# Designing a nanobody against a bacterial flavin reductase family protein

The target is a flavin reductase family protein from Bacteria, and the binder is a nanobody.

Target sequence: MITVKDLQPHPLDQVHRLIEPGPVILVTTRHRGIPNVMTNGFNMMVRHDPPLIACTIGPWDHSYQTLVETGECVISVPTADMAATVVDIGNCSGADVDKFEEFDLTAVSAAEVQAPLVAECFANIECRVADSSLVAPYSLFLLEAVRAWTDPSEPQPQLFHHRGDGTFTLDGPTVELKDRMTKWQYLV

Starting nanobody: QVQLVESGGGLVQAGGSLRLSCAASGSILSNSDMGWYRQAPGKQRELVAAISSDGDTNYADSVKGRFTISRDNAKNTVYLQMNSLKPGDTAVYYCNLDLGSAFLFRMYWGQGTQVTVSS

This is the structural model for those sequences.
Amino acid sequence: MITVKDLQPHPLDQVHRLIEPGPVILVTTRHRGIPNVMTNGFNMMVRHDPPLIACTIGPWDHSYQTLVETGECVISVPTADMAATVVDIGNCSGADVDKFEEFDLTAVSAAEVQAPLVAECFANIECRVADSSLVAPYSLFLLEAVRAWTDPSEPQPQLFHHRGDGTFTLDGPTVELKDRMTKWQYLV
Amino acid sequence: QVQLVESGGGLVQAGGSLRLSCAASGSILSNSDMGWYRQAPGKQRELVAAISSDGDTNYADSVKGRFTISRDNAKNTVYLQMNSLKPGDTAVYYCNLDLGSAFLFRMYWGQGTQVTVSS
Repeated sequence: MITVKDLQPHPLDQVHRLIEPGPVILVTTRHRGIPNVMTNGFNMMVRHDPPLIACTIGPWDHSYQTLVETGECVISVPTADMAATVVDIGNCSGADVDKFEEFDLTAVSAAEVQAPLVAECFANIECRVADSSLVAPYSLFLLEAVRAWTDPSEPQPQLFHHRGDGTFTLDGPTVELKDRMTKWQYLV
Repeated sequence: QVQLVESGGGLVQAGGSLRLSCAASGSILSNSDMGWYRQAPGKQRELVAAISSDGDTNYADSVKGRFTISRDNAKNTVYLQMNSLKPGDTAVYYCNLDLGSAFLFRMYWGQGTQVTVSS
């Protein structure tokens, strides 16, 4: 059962921890008051400060127009229990359909942007487009995180990752390798 | 097995009009998104206009109000009506067919058609 999370402020200098594992994400937008949500498997963390995230969003996605026009979105990180729903969201055009109602998702007003948070997702990252120069040639948006939210009751959420062939890997055990990372002690 | 054939390019004076056509054939055309990109010498290929299978359109800022993309799904054909052409519109125009989704980012390209806008 997919349930609403207890979203609390998350430090911007730790946003990279939400994206570096390489999860499947959702991207929300709002056009003229109407929210939309899309599934995104082509994303990466780019920089710690400012926290920059890259997403490939093609012109075939309804959210592309909205993101170009508004410059704002929310990146939402679902947990593995949502995987089937997240795949179904990715199959659906949002042009005339309220995907939040269709998929029983709860839109929550964001603090900094007009795009909604997804209350069922472990993490929500409010973003503004920092650089759109690669949109026309590569469909690549660079997004700056301006506010972030996580559920602190889930310190190690189980995420899921597309393998490129329709199969998905879930998170496995964590190993501690900090002592081998000789430069790590200088990162703050 | 996807084939894209562009037509309608040529030489035109500034302020003139051209209509590009792109016919798509092959086994994977239903519900595909289509579009036009262009590449001027020494520049990256860039989006000009896109149209979804449902008819939603996207335009580059540089062409809004001057270019119109449309499609005829019965013929699997996309069109680009280019009005008020400027010398800066000179480029090779490529039709594309997109099989993009949340987890698939695959584009097919035509051979391109030259558009030259003289001053």

The structures and binding outcomes below are all model predictions, not measurements, so experiments could tell a different story.

## M34R

The first design replaces the binder's M34 with arginine, counting residues sequentially along the chain. M34 sits in CDR1 and has no steady contact with the target. The change swaps a greasy, flexible side chain for a long, positively charged one. What does M34R do to the strength of the complex?

Result: It is predicted to strengthen it, by a clear margin, and M34R is carried forward as the new parent. The contacts don't explain why. R34 has no steady target contact either, so any benefit is probably indirect, and the model gives no firm clue to its source.

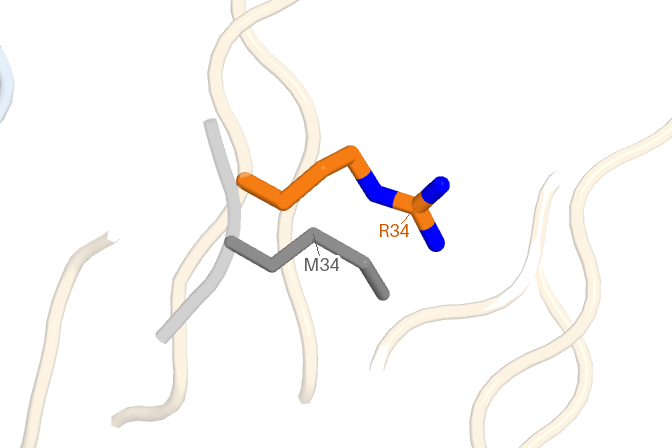
Close-up of M34R, with the old side chain in gray and the new one in orange; no target residue is close enough to be drawn. Each close-up shows one of several predicted models, with close polar atoms joined by dashes; the discussion ignores those that don't recur across predictions.

## G100Q

G100 is in the binder's CDR3, the loop that supplies much of the interface, but has no steady target contact of its own. Here glutamine replaces it, adding a long polar side chain where there was none. How does the G100Q variant bind the target compared with the parent?

Result: It is predicted to bind far more weakly, so the parent stays as it was. Q100 does reach the target, packing against W60. Meanwhile, two framework contacts disappear: the binder's E46 with the target's A136, and L47 with Y64. A plausible reading is that the added bulk disturbs the fit by more than one new contact can repay.

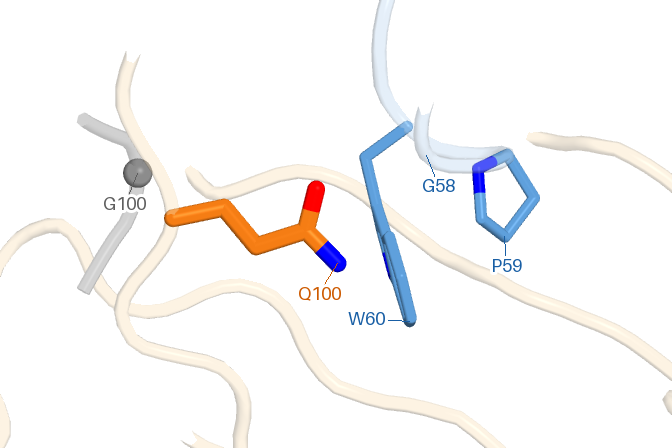
Close-up of G100Q, with target residues G58, P59 and W60.

## D56Y

D56 lies in the binder's CDR2 and makes only a glancing contact with the target's A95. This design puts tyrosine there, exchanging a small negative charge for a large aromatic ring. Does D56Y make the binder stick better to the target?

Result: Yes, the predicted binding improves clearly, and D56Y joins M34R in the parent. Y56 now packs against the target's W60 and H62. The likely reason is that a broad aromatic side chain suits these two ring-bearing neighbors better than a short acid does.

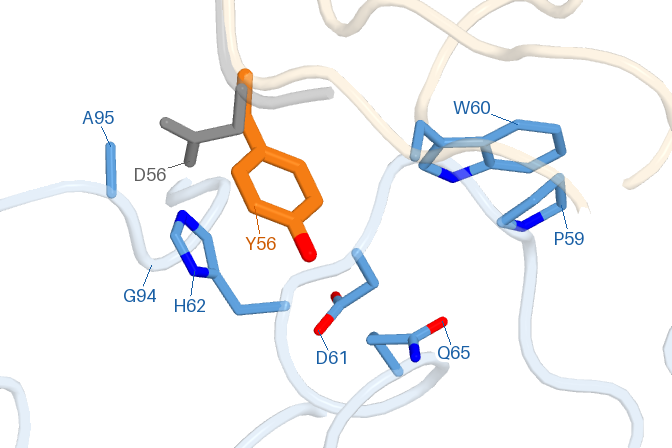
Close-up of D56Y, with target residues including W60, H62 and A95.

## F103E

The binder's F103, in CDR3, is surrounded by target residues: it packs on V24, T39, V87, H162 and F168. Glutamate is somewhat smaller and carries a negative charge. What does F103E do to the strength of the complex?

Result: It is predicted to weaken it severely, and the parent is unchanged. E103 packs on the target's N40 and its side chain hydrogen-bonds to the backbone of G41, but the whole original set of packing contacts is gone. Elsewhere, Q44 gains a hydrogen bond to Y138 and A50 packs on W60, while F105 no longer packs on F42. The simplest inference is that a charged group is a poor substitute for an aromatic ring in a largely greasy pocket.

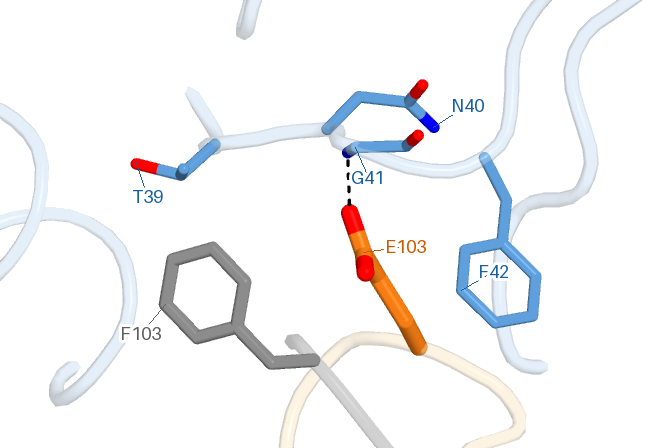
Close-up of F103E, with the old binder laid onto the new pose and target residues T39, N40, G41 and F42.

## L104S

Next to F103 in the binder's CDR3 is L104, which only grazes the target's F42. Serine is smaller and polar. How does the L104S variant bind the target compared with the parent?

Result: It is predicted to bind about as well as the parent, which is kept. S104 has no steady target contact. Since L104 had so little contact to begin with, it makes sense that trimming it costs little.

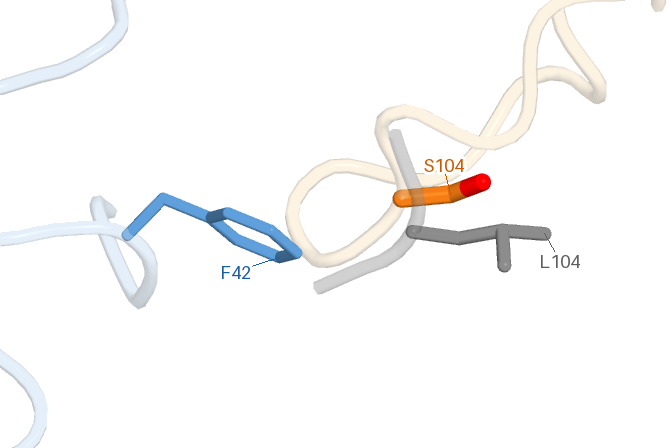
Close-up of L104S, with target residue F42.

## L29P

L29 is in the binder's CDR1, with no steady contact to the target. Proline in its place is smaller and stiffens the backbone. Does L29P make the binder stick better to the target?

Result: No, predicted binding stays roughly where it was, and the parent is kept. P29 makes no steady target contact either. F105 stops packing on the target's I57, though this has no visible effect on the outcome. The position seems to lie too far from the interface to matter much.

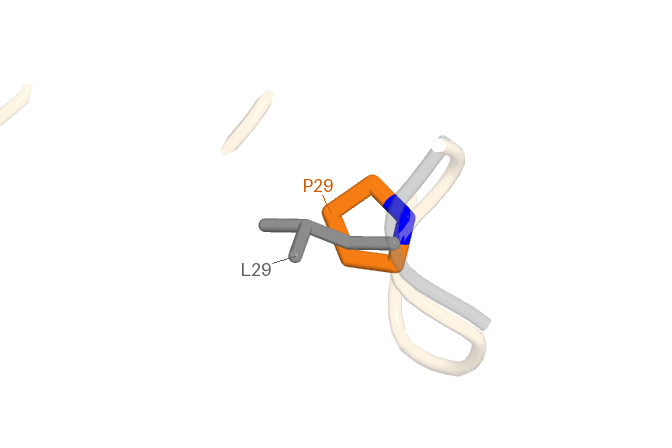
Close-up of L29P, where no target residue is close enough to be drawn.

## F103Y

This design returns to F103, which in the parent packs on the target's V24, T39, V87, H162 and F168. Tyrosine keeps the aromatic ring and adds one hydroxyl group. What does F103Y do to the strength of the complex?

Result: It is predicted to weaken it severely, so the parent stays. Y103 still packs on T39 and H162, and its side chain hydrogen-bonds to the backbone of V86 and V87. Packing on V24, V87 and F168 is lost. D33 also gains a hydrogen bond to W60. Perhaps the pocket has little room for a polar hydroxyl, even one that finds hydrogen bonds.

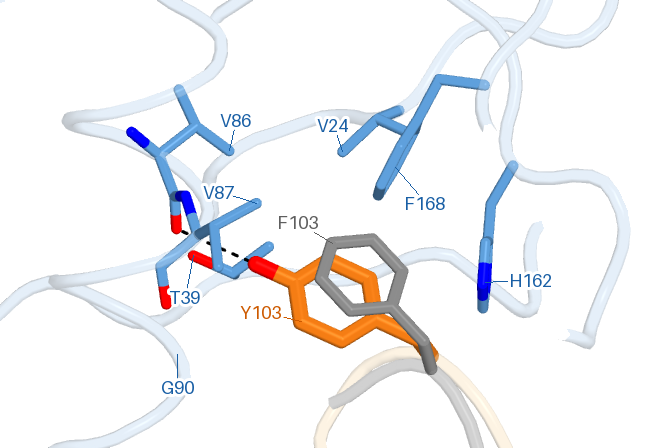
Close-up of F103Y, with target residues including V24, V86, V87, H162 and F168.

## Y56R

Y56, the tyrosine now in the parent's CDR2, packs on the target's W60 and H62. Arginine is similarly long, but flexible and positively charged instead of aromatic. How does the Y56R variant bind the target compared with the parent?

Result: It is predicted to bind more weakly, and Y56 stays. R56 trades its packing on W60 and H62 for a hydrogen bond to the target's S93, and F105 loses its contact with I57. One polar contact apparently doesn't make up for the lost aromatic packing.

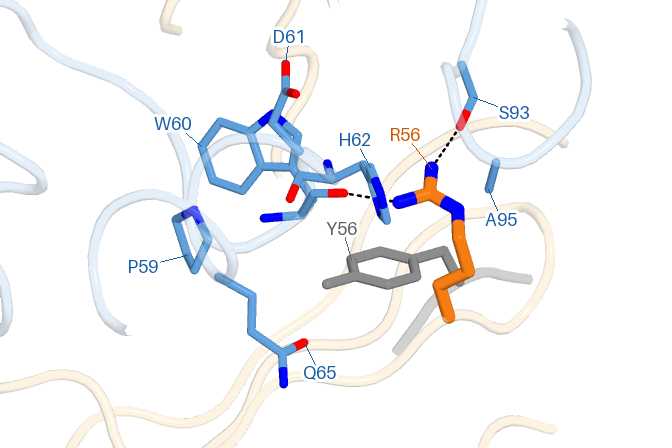
Close-up of Y56R, with target residues including W60, H62 and S93.

## A50V

A50 is a small CDR2 residue of the binder that packs on the target's P59. Valine is also greasy, but slightly larger and branched. Does A50V make the binder stick better to the target?

Result: No, predicted binding becomes far worse, and the parent is unchanged. V50 keeps the packing on P59 and adds W60. However, the backbone-to-backbone hydrogen bond between the binder's L47 and the target's A136 is lost. The extra bulk may push this part of the interface slightly out of place.

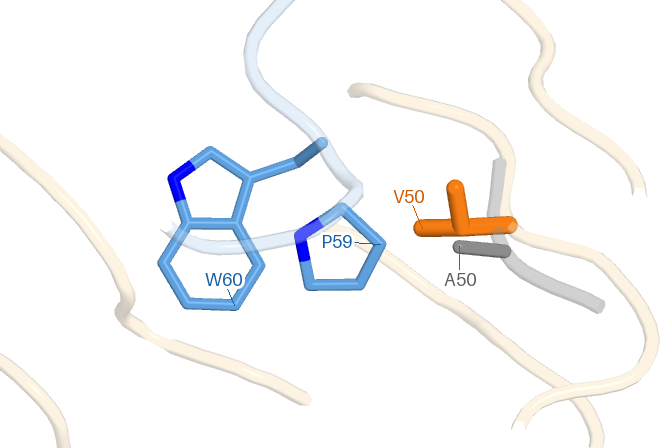
Close-up of A50V, with target residues P59 and W60.

## Y56S

At Y56, which packs on the target's W60 and H62, serine now takes the place of tyrosine. It is polar like tyrosine's hydroxyl but has no ring. What does Y56S do to the strength of the complex?

Result: It is predicted to weaken it, and the parent is kept. S56 has no steady target contact. The framework makes some gains: Q44 packs on and hydrogen-bonds to Y138, and L47 packs on A136. These don't rescue the design, which suggests that the aromatic surface at position 56 is worth having.

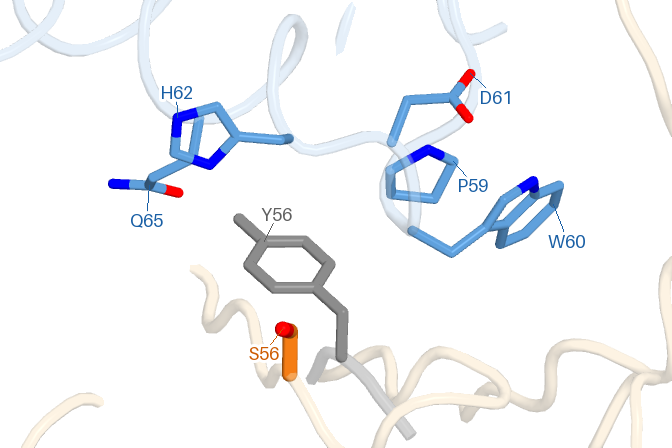
Close-up of Y56S, with target residues including W60 and H62.

## D33Y

D33, in the binder's CDR1, packs on the target's W60. Tyrosine is much larger, uncharged and aromatic. How does the D33Y variant bind the target compared with the parent?

Result: It is predicted to bind far more weakly, and D33 stays. The binder shifts on the target, and Y33 packs on P59 instead of W60. Q44 loses P137, while L47 loses P59 and Y64. The likely problem is size: a large ring here seems to displace the binder from its favored position.

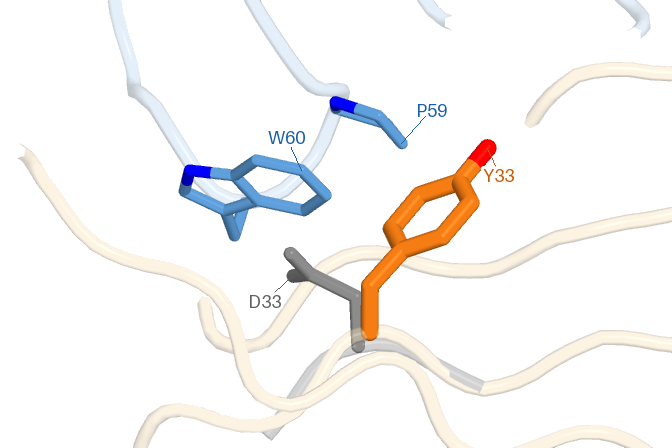
Close-up of D33Y, with the old binder laid onto the new pose and target residues P59 and W60.

## F103A

The CDR3 residue F103, with its packing on the target's V24, T39, V87, H162 and F168, is now cut back to alanine, which leaves only a methyl group. Does F103A make the binder stick better to the target?

Result: No, predicted binding becomes far worse, and the parent is kept. The model doesn't settle on a reliable placement for this design, so its new contacts can't be read. Removing the ring probably leaves the pocket largely unfilled.

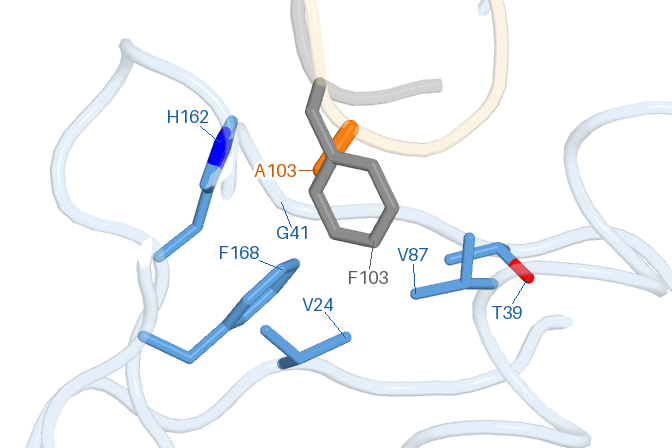
Close-up of F103A, with target residues V24, T39, G41, V87, H162 and F168.

## D98A

D98 is in the binder's CDR3 and packs on the target's W60. Alanine is smaller and removes the negative charge. What does D98A do to the strength of the complex?

Result: It is predicted to strengthen it clearly, and D98A is carried forward with M34R and D56Y. A98 still packs on W60. Q44 now packs on and hydrogen-bonds to Y138, while F105 loses I57. One possible reason is that the acid gained little from sitting against an aromatic ring, so a small neutral residue fits better.

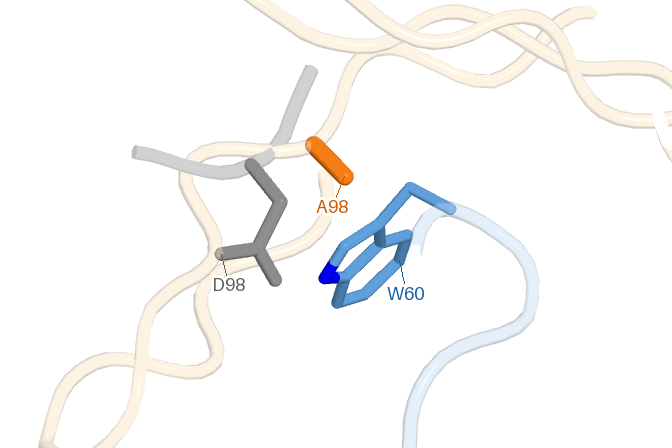
Close-up of D98A, with target residue W60.

## D33N

D33 in CDR1, which packs on the target's W60, becomes asparagine. The two side chains are nearly the same size, but asparagine is neutral. How does the D33N variant bind the target compared with the parent?

Result: It is predicted to bind about as well as the parent, which is kept. N33 packs on W60 just as D33 does. The charge itself seems to matter little here.

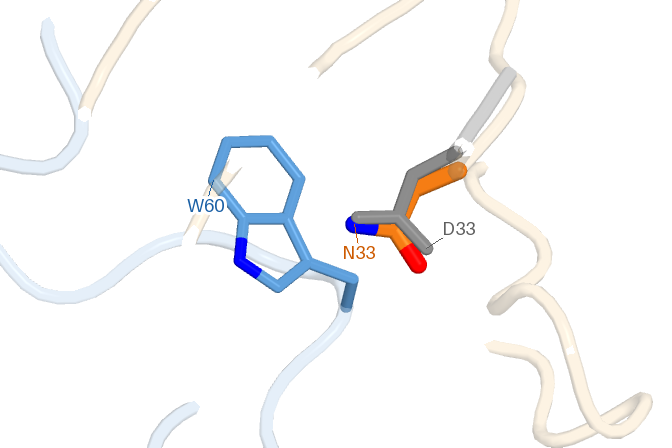
Close-up of D33N, with target residue W60.

## F105Y

F105, in the binder's CDR3, packs on the target's F42, T56, G58 and W60. Tyrosine adds a hydroxyl to the same ring. Does F105Y make the binder stick better to the target?

Result: No, predicted binding gets worse, and F105 stays. Y105 still packs on F42, T56 and W60, and its side chain hydrogen-bonds to S139, but the contact with G58 is gone. The added polar group may cost more in this packed setting than its hydrogen bond returns.

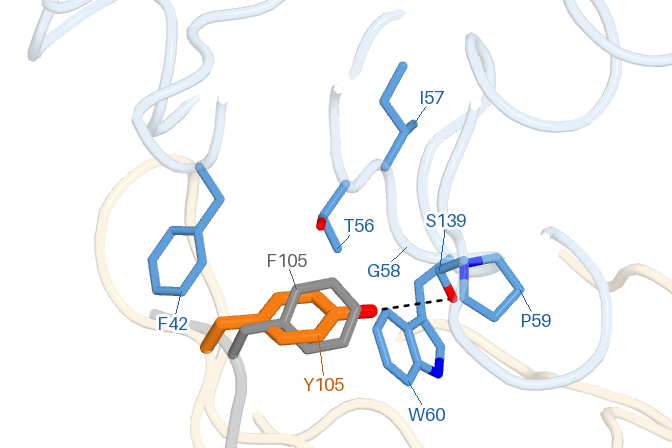
Close-up of F105Y, with target residues including F42, T56, G58, W60 and S139.

## F103Y on the D98A parent

Tyrosine is tried again at position 103, this time in the parent that carries D98A. There, F103 packs on the target's G41 as well as V24, T39, V87, H162 and F168. What does F103Y do to the strength of the complex?

Result: It is predicted to weaken it, plainly but less drastically than on the earlier parent. Phenylalanine is kept. Y103 retains all the packing except G41, and its backbone hydrogen-bonds to H162. With most contacts preserved, the hydroxyl is again the likeliest burden.

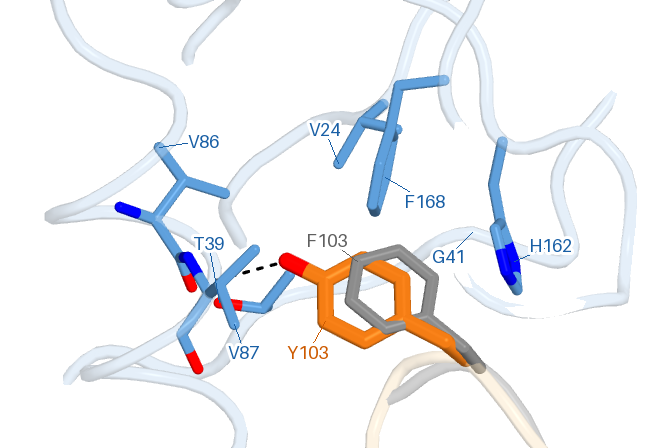
Close-up of F103Y on the D98A parent, with target residues including V24, T39, G41, H162 and F168.

## F103I

F103, with the same six packing partners on the target, is replaced by isoleucine, which is greasy but smaller and not aromatic. How does the F103I variant bind the target compared with the parent?

Result: It is predicted to bind more weakly, and the parent is unchanged. I103 packs on T39, N40 and F168, and its backbone hydrogen-bonds to H162. Around it the loop changes partners: A102 exchanges its backbone hydrogen bond with G41 for one with G90 and also packs on G90, L104 packs on H162, and F105 loses F42 and G58. Greasiness alone seems insufficient without the ring's size and shape.

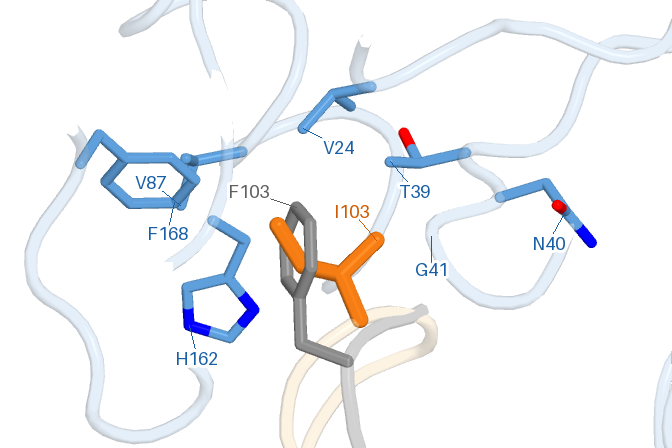
Close-up of F103I, with target residues including T39, N40, G41, H162 and F168.

## A50Q

Finally for CDR2, A50, which packs on the target's P59, becomes glutamine, a much longer and polar residue. Does A50Q make the binder stick better to the target?

Result: No, predicted binding becomes far worse, and A50 stays. The side chain of Q50 hydrogen-bonds to the backbone of A136, but the binder shifts. D33 moves onto P59, and Q44 loses its contacts with P137 and Y138. As with valine, the inference is that position 50 has little space to spare.

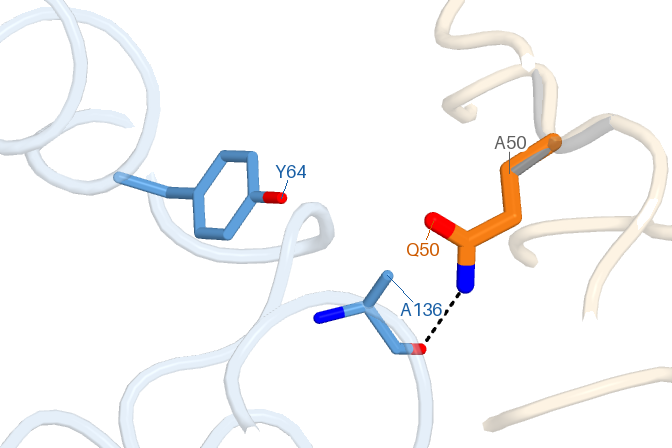
Close-up of A50Q, with the old binder laid onto the new pose and target residues Y64 and A136.

## The best design

The overall best combines M34R + D56Y + D98A, and is predicted to bind far more strongly than the starting nanobody.

Final nanobody: QVQLVESGGGLVQAGGSLRLSCAASGSILSNSDRGWYRQAPGKQRELVAAISSDGYTNYADSVKGRFTISRDNAKNTVYLQMNSLKPGDTAVYYCNLALGSAFLFRMYWGQGTQVTVSS

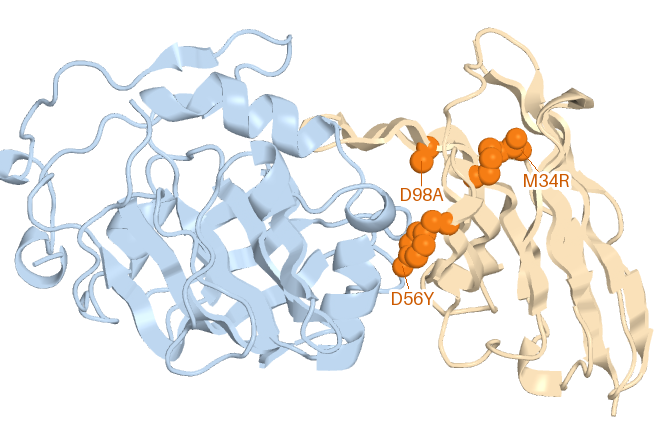
The whole final complex, with the target in pale blue, the binder in pale orange and the side chains that differ from the start as orange spheres.

## What this target wants from a binder

The predictions favor a phenylalanine at binder position 103, set among the target's V24, T39, G41, V87, H162 and F168. Glutamate, alanine, isoleucine and tyrosine all fare worse there, so the position appears to need a full-sized aromatic ring without a polar tip. Position 105 follows a similar rule in its one test: phenylalanine against F42, T56, G58 and W60 is preferred to tyrosine.

The target's W60 is a second focus. Tyrosine at 56 packs on it and on H62, and is predicted to do better than aspartate, arginine or serine. Nearby positions call for small residues. Alanine is preferred at 50 over valine and glutamine, and at 98 over aspartate. Position 33 accepts aspartate or asparagine, but not tyrosine. Glycine at 100 is favored over glutamine.

The framework also contributes, with Q44, E46 and L47 lying along the target's P59, Y64 and A136 to Y138. Several weaker designs lose contacts here, so replacements that shift the binder are best avoided.

Some questions remain open. The gain from arginine at 34 has no visible cause, and positions 29 and 104 each tolerated the one change tried. The binder's D54 also sits near the target's D96, a pairing of like charges that no design here tests.

The broader lesson is that a new contact is not automatically a gain. Several replacements here add a hydrogen bond or extra packing and are still predicted to bind worse, because what matters is whether the whole interface keeps its fit.